# Fitting a helical minibinder to FlbT

The site on FlbT, a flagellar biosynthesis repressor from Amphiplicatus, poses a problem of mixed chemistry. Nonpolar helix surfaces lie beside acidic and basic side chains, so a binder has to cover greasy patches without burying charged or polar groups that lack a partner.

Target sequence: MTGGLVLRLRPHEKFLVNGVVIENGARRTRLRVKTQDAHILRIREALHPEEADTPSKRLYYIAQLAVSGDAEGADTIESLVSGLESLRVAFGEQICAAELEQAVELAKAGEFYRVMRALSRIMPIEEALLNGVPAGSEDNENEQQQ

Starting binder sequence: SAREERQKRYQEAGERAKERLERELQRRKEAGESEEIVNLIRSLLEIFVSLVNENKDRHIEELDEAIQ

Structure prediction before any mutation:
Amino acid sequence: MTGGLVLRLRPHEKFLVNGVVIENGARRTRLRVKTQDAHILRIREALHPEEADTPSKRLYYIAQLAVSGDAEGADTIESLVSGLESLRVAFGEQICAAELEQAVELAKAGEFYRVMRALSRIMPIEEALLNGVPAGSEDNENEQQQ
Amino acid sequence: SAREERQKRYQEAGERAKERLERELQRRKEAGESEEIVNLIRSLLEIFVSLVNENKDRHIEELDEAIQ
Repeated sequence: MTGGLVLRLRPHEKFLVNGVVIENGARRTRLRVKTQDAHILRIREALHPEEADTPSKRLYYIAQLAVSGDAEGADTIESLVSGLESLRVAFGEQICAAELEQAVELAKAGEFYRVMRALSRIMPIEEALLNGVPAGSEDNENEQQQ
Repeated sequence: SAREERQKRYQEAGERAKERLERELQRRKEAGESEEIVNLIRSLLEIFVSLVNENKDRHIEELDEAIQ
């Protein structure tokens, strides 16, 4: 593949490139990253480790380490597949089954950013479960009013 | 060093999260929630502990600076 990643950056948006923090200027900017091995993490999508306080958030953070270049790919695949399978078993067939099955396949393929995206859809469901909303009743009628 | 202090802070955050999950599990049991729900929360706690122990020293060093 000869093309690079195209970054569409908001004004003042920050991102990491190979461990270097870069902040965009005052205008929208479009950048093409020509180097194929560059590790790029948008700060807007980054989870701070202190925020990774549930299983799905921790898996997100682990995938994030690989995206940012702070973890070896093969070790990351193993950790993600193991953790995602455990989460799939814990949630059972009724909660996020399709999403977790997809996340496992993405992890096996080393598609770490796509694992992060899948987990971003799972994390709010997990948080609702942990905040006292029973499985299958996550559409609590008063949840958003509080 | 600053690096070592950040690692310690992150490890302590992991312990606080574990303690929060343990308290939530106990709260659900005392509230009399179904065994199915209690077992789900227990599984989530066990998975969290396993993930933290496997990766407790991993972090993105520049993240604090980038987020400020």

The binder has 68 residues and three helices. All structures and effects on binding come from computational prediction and scoring, and none is measured. Each variant is compared with the parent sequence, the best design up to that point.

## Glu33Ala

Glu33Ala leaves predicted binding about the same, and the parent sequence stays. This binder loop position makes no steady target contact with either side chain, so removing the carboxylate probably costs the interface little.

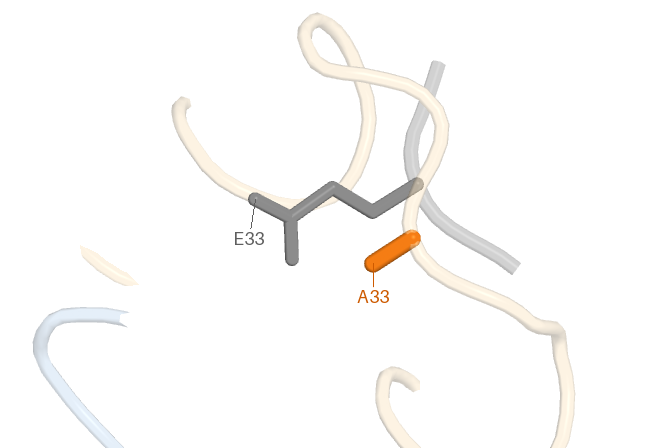
Glu33Ala, with the old side chain in gray and the new in orange; target residues, blue in these close-ups, are too distant to appear here. These views use one predicted model apiece and draw its polar contacts as dashes; the text follows the consensus of the predictions, so the two can differ.

## Ile47Thr

Ile47Thr is predicted to weaken binding and is dropped. In the binder's second helix, isoleucine rests against target Pro55, Ser86 and Leu87, whereas threonine keeps only Ser86. Binder Leu40 also loses target Ala90 and Phe91. A smaller, more polar side chain seems to cover this largely nonpolar patch poorly.

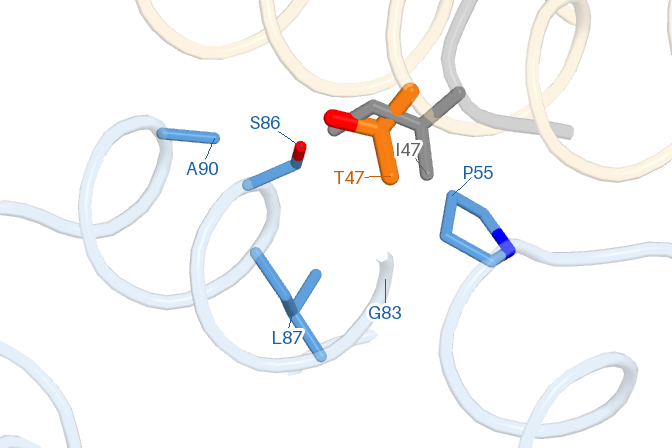
Ile47Thr with target Pro55, Ser86 and Leu87.

## Ile67Gln

With Ile67Gln, predicted binding is essentially unchanged, so the mutation is not kept. Isoleucine in the binder's third helix lies against target His48, while glutamine only grazes Lys14, Ile43 and His48. Close nonpolar contact here appears dispensable.

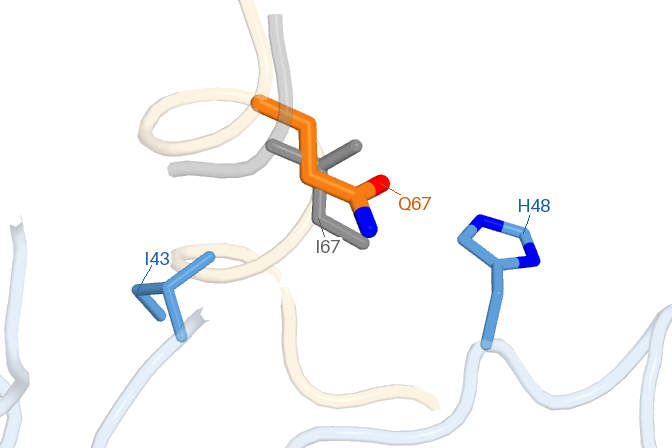
Ile67Gln with target Ile43 and His48.

## Glu54Arg

Glu54Arg is level with the parent sequence by the score and is set aside. Glutamate in the binder's second helix just brushes target Ser79. Arginine lies against Ser79 and Glu78, forming a salt bridge with the latter. An exposed ion pair may gain little over the same groups solvated by water.

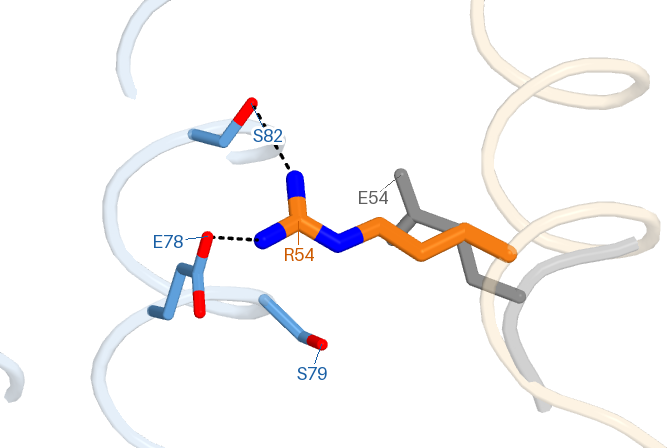
Glu54Arg with target Glu78, Ser79 and Ser82.

## Ala13Leu

Ala13Leu makes no appreciable difference to predicted binding, and alanine stays. From the binder's first helix, leucine retains the contact with target Glu50 and extends to Pro49. There is room for it, but extra hydrocarbon beside a charged residue seems to offer little.

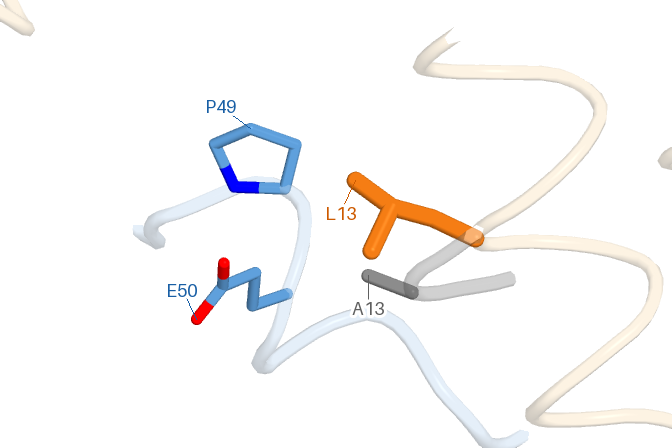
Ala13Leu with target Pro49 and Glu50.

## Ile47Gln

Predicted binding is much weaker with Ile47Gln, which is discarded. Glutamine touches target Ser86 and hydrogen-bonds to it, but gives up Pro55 and Leu87. Nearby, binder Leu44 loses target Leu130 and binder Phe48 loses target Asp53. As with threonine, the likely cost is lost nonpolar packing, which the hydrogen bond does not repay.

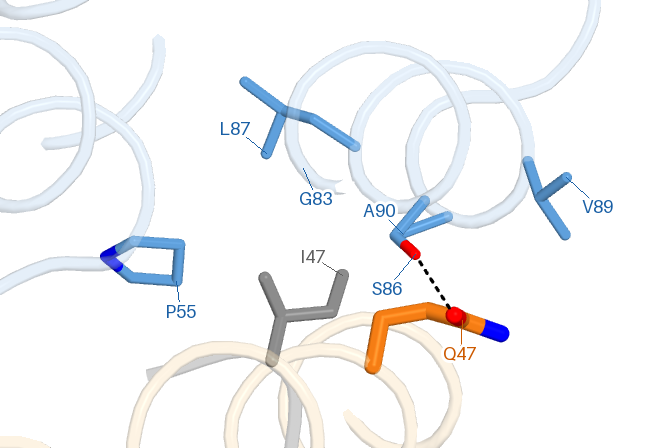
Ile47Gln with target Pro55, Ser86, Leu87 and Ala90.

## Leu40Ile

Leu40Ile has little effect on predicted binding and is not adopted. Leucine in the binder's second helix meets target Ala90, Phe91 and Leu129, while isoleucine holds only Phe91. An aliphatic side chain of the same size apparently serves, even with a narrower reach.

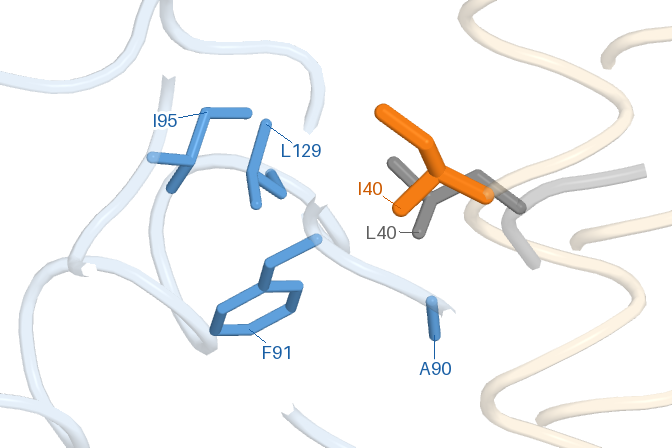
Leu40Ile with target Ala90, Phe91 and Leu129.

## Ala17Lys

Ala17Lys is far inferior by the score, so the parent sequence stands. Both side chains on the binder's first helix contact target Asp53, but lysine forms no salt bridge with it, and binder Ala13 loses target Glu50. The long side chain may obstruct a close approach that a methyl group allows.

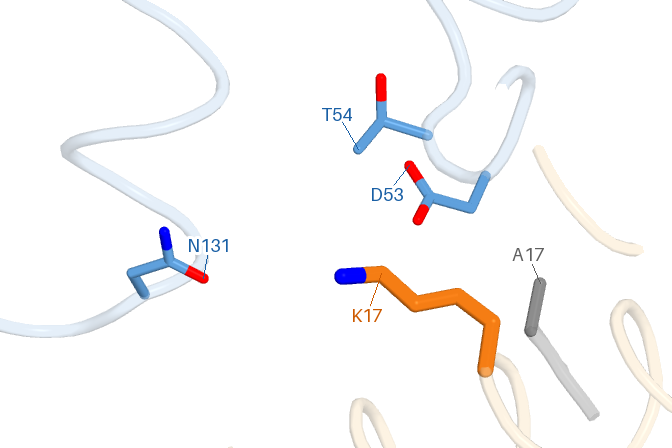
Ala17Lys with target Asp53, Thr54 and Asn131.

## Leu40Tyr

Leu40Tyr is predicted to weaken binding sharply and is left behind. Tyrosine touches the same target residues as leucine, Ala90, Phe91 and Leu129, so the contacts do not explain the drop. Since isoleucine is tolerated, the bulk of the ring or its hydroxyl may be the difficulty.

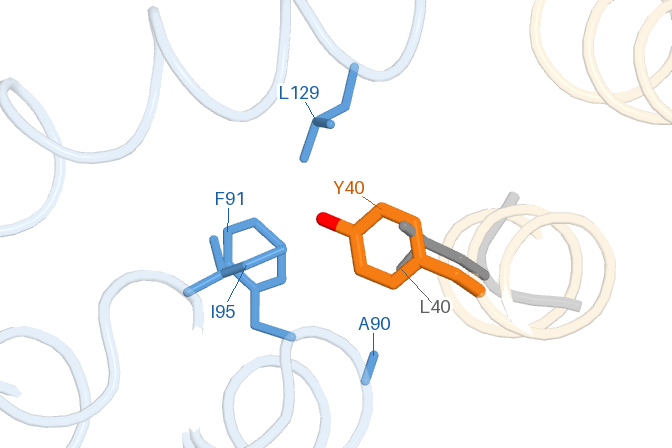
Leu40Tyr with target Ala90, Phe91, Ile95 and Leu129.

## Leu44Thr

Leu44Thr gives much weaker predicted binding and is rejected. Leucine in the binder's second helix spans target Pro55, Phe91 and Leu130, and threonine no longer reaches Phe91. The shorter side chain probably underfills this hydrophobic cluster while bringing a hydroxyl into it.

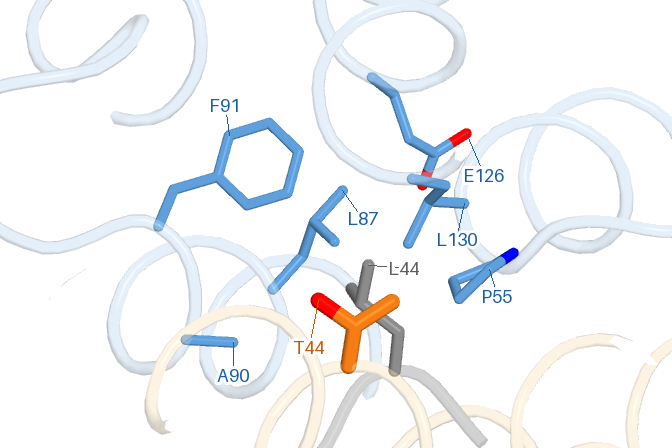
Leu44Thr with target Pro55, Phe91 and Leu130.

## Ala17Arg

By the score, Ala17Arg is markedly inferior, and alanine is retained. Arginine keeps the contact with target Asp53, hydrogen-bonds to its backbone and forms a salt bridge with target Glu127. These attractive contacts do not account for the result. Taken with lysine, it suggests that a long cationic side chain fits badly here even when it finds partners.

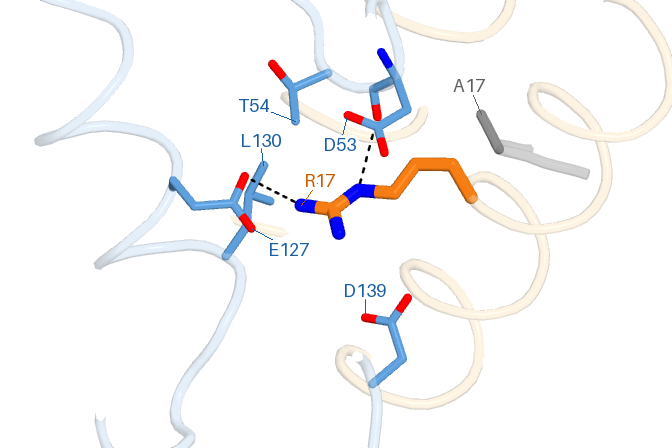
Ala17Arg with target Asp53, Thr54 and Glu127.

## Leu63Val

Predicted binding holds steady with Leu63Val, which is not carried forward. Leucine in the binder's third helix skims several target residues, including Ile43, Ala46 and Gln64, whereas valine settles against Leu16. Neighboring contacts are both gained and lost, suggesting that this end of the binder has comparable ways to sit.

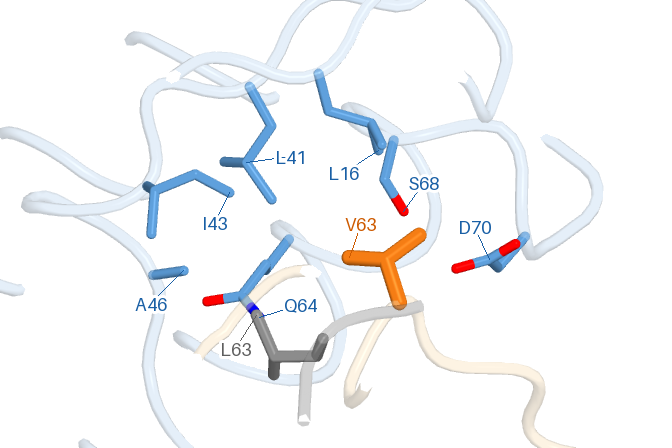
Leu63Val with target Leu16, Ile43, Ala46 and Gln64.

## Arg58Met

Arg58Met is neither superior nor inferior by the score, and the parent sequence remains. Arginine in this binder loop lies against target Leu65; methionine keeps that contact and adds Ile62. In this background, the nonpolar stem the two share may matter more than the charge.

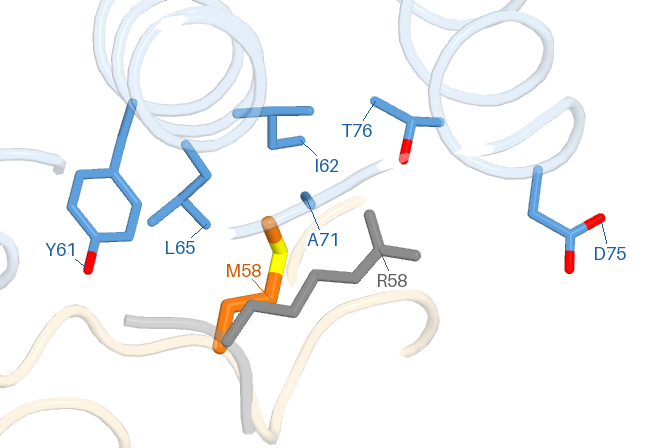
Arg58Met with target Tyr61, Ile62 and Leu65.

## Tyr10Lys

Tyr10Lys leaves predicted binding much as it was and is not retained. Tyrosine on the binder's first helix covers target His48 and Pro49, while lysine contacts only Pro49. Its methylene chain may be an adequate substitute for the ring.

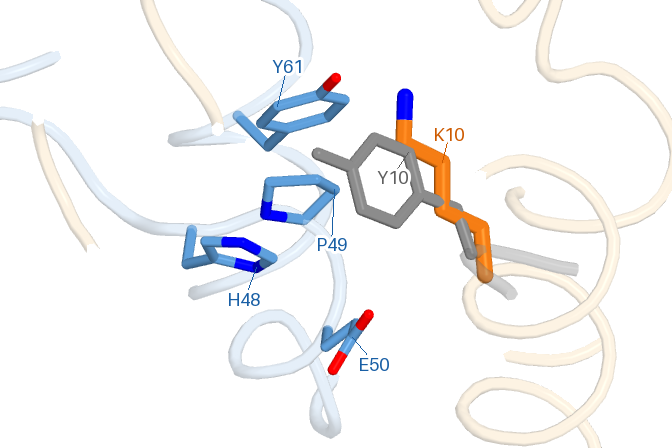
Tyr10Lys with target His48, Pro49 and Glu50.

## Ile41Tyr

Ile41Tyr is predicted to weaken binding, so isoleucine stays in the binder's second helix. Tyrosine preserves the contact with target Leu130 and adds hydrogen bonds to the backbone of Leu129 and Leu130. However, binder Arg28 loses its bond to Leu129, and binder Leu40 loses target Ala90. The ring may be displacing interactions that are worth more than its own.

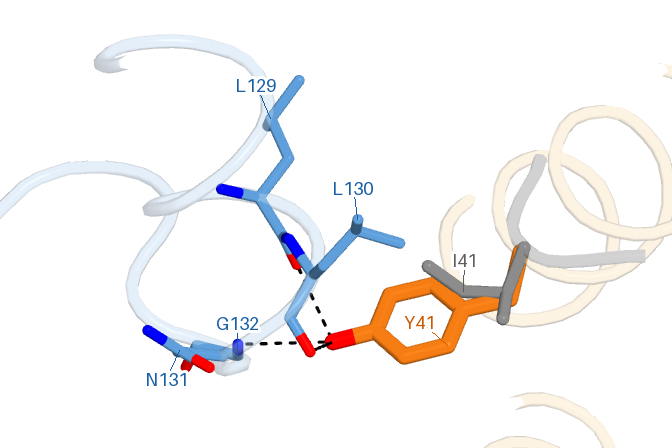
Ile41Tyr with target Leu129, Leu130 and Asn131.

## Arg28Met

With Arg28Met, predicted binding is far weaker, and the variant is abandoned. Arginine reaches from the binder's first helix to hydrogen-bond with the backbone of target Leu129 and Leu130, near the end of a helix. Methionine only brushes these residues and Gly132. Helix ends expose carbonyl oxygens, so the loss of a positively charged donor is a plausible cause.

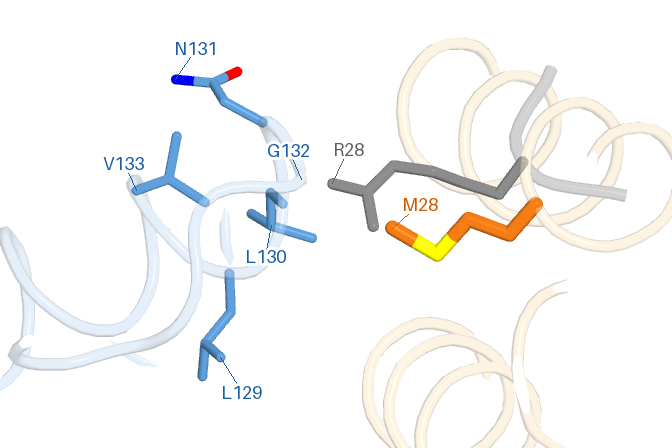
Arg28Met with target Leu129, Leu130 and Gly132.

## Gly14Asp

Gly14Asp is predicted to strengthen binding and becomes the parent sequence. Glycine in the binder's first helix has no steady target contact, while aspartate forms a salt bridge with target Arg58. Binder Phe48 and Leu51 already rest against that arginine, so the carboxylate probably complements a partly sheltered charge. Replacing glycine may also steady the helix. The gain comes despite binder Glu62 now lying near the like charge of target Asp70.

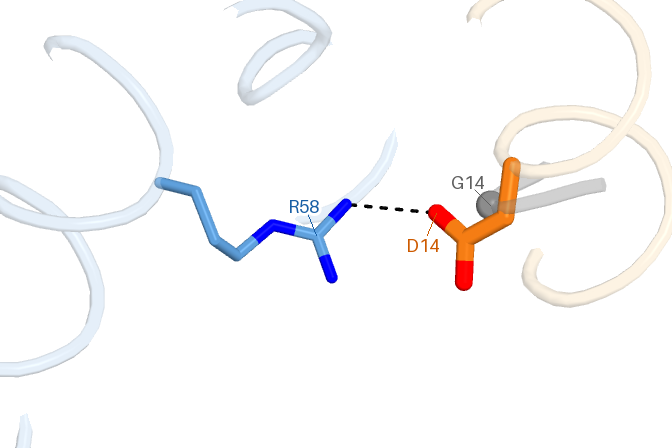
Gly14Asp with target Arg58.

## Arg28Lys

On the Asp14 background, Arg28Lys leaves predicted binding about equal and is not taken up. Arginine here hydrogen-bonds to the backbone of target Leu129, and lysine bonds to that of Leu130 instead. Set beside methionine, this suggests that a cationic donor matters more than which carbonyl it reaches.

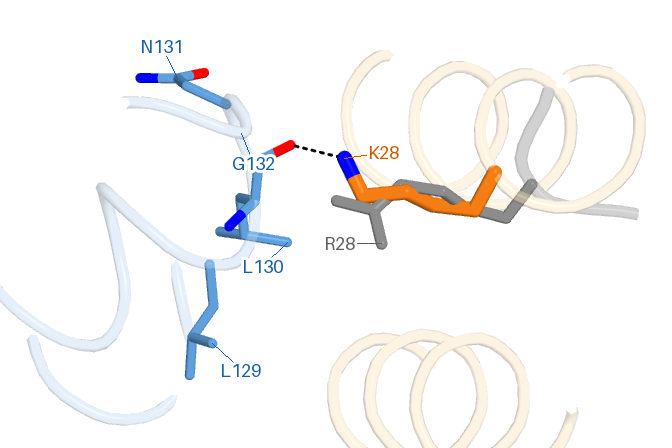
Arg28Lys with target Leu129, Leu130 and Gly132.

## Gln68Glu

Predicted binding is stronger with Gln68Glu, which joins Asp14 in the parent sequence. Glutamine at the binder's C-terminus has no steady target contact. Glutamate lies against target His48 and hydrogen-bonds to it, although it also approaches the negative charge of target Glu50.

Other contacts shift too. Binder Arg58 gains a salt bridge with target Asp70, binder Asn55 gains a hydrogen bond to target Ser79, and binder Glu62 is no longer close to Asp70. Binder Ile60 loses its backbone hydrogen bond to target Tyr61. The benefit may therefore reflect this wider resettling as well as the histidine contact.

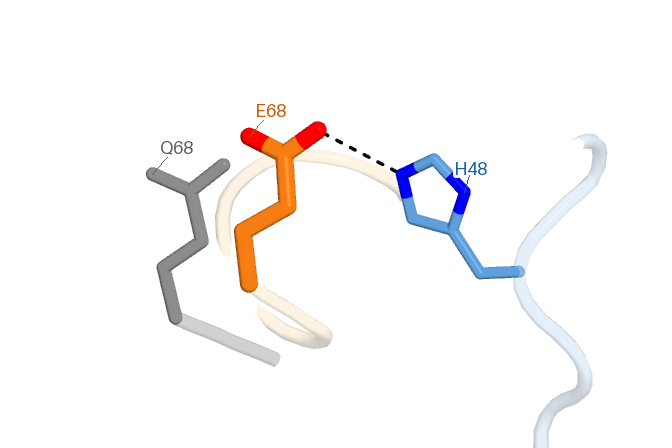
Gln68Glu with target His48.

## The resulting design

The best design overall carries Gly14Asp + Gln68Glu. It is far superior to the starting sequence by the score, and its interface is predicted with confidence.

Final binder sequence: SAREERQKRYQEADERAKERLERELQRRKEAGESEEIVNLIRSLLEIFVSLVNENKDRHIEELDEAIE

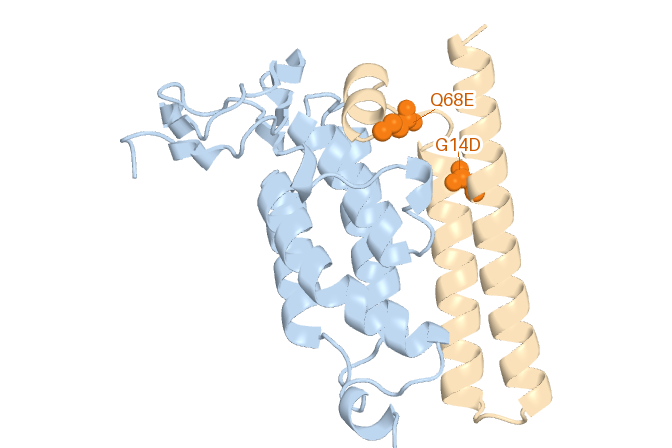
The final complex, with the target in pale blue, the binder in pale orange and the side chains of Gly14Asp + Gln68Glu as orange spheres.

## What FlbT asks of a binder

The predictions favor an aliphatic face on the binder's second helix, with Leu40, Ile41, Leu44 and Ile47 set against the target's nonpolar surface around Pro55, Leu87, Phe91 and Leu130. Position 40 accepts leucine or isoleucine. Binder Phe48 and Leu51 extend this face in the models, but neither is tested by mutation.

Around that core, the predictions favor a few well-placed charges on the binder: arginine or lysine at 28 for the backbone of target Leu129 and Leu130, aspartate at 14 for target Arg58, and glutamate at 68 for target His48. Binder positions 10, 13, 33, 54, 58, 63 and 67 each tolerate the one substitution tried in the starting background.

The predictions argue against threonine at binder position 44, polar side chains at 47, tyrosine at 40 or 41, and methionine at 28. They also favor small alanine at 17 over lysine or arginine, despite the acidic target residues nearby. A new hydrogen bond or salt bridge is expected to help only where the side chain fits and the hydrophobic core stays largely intact.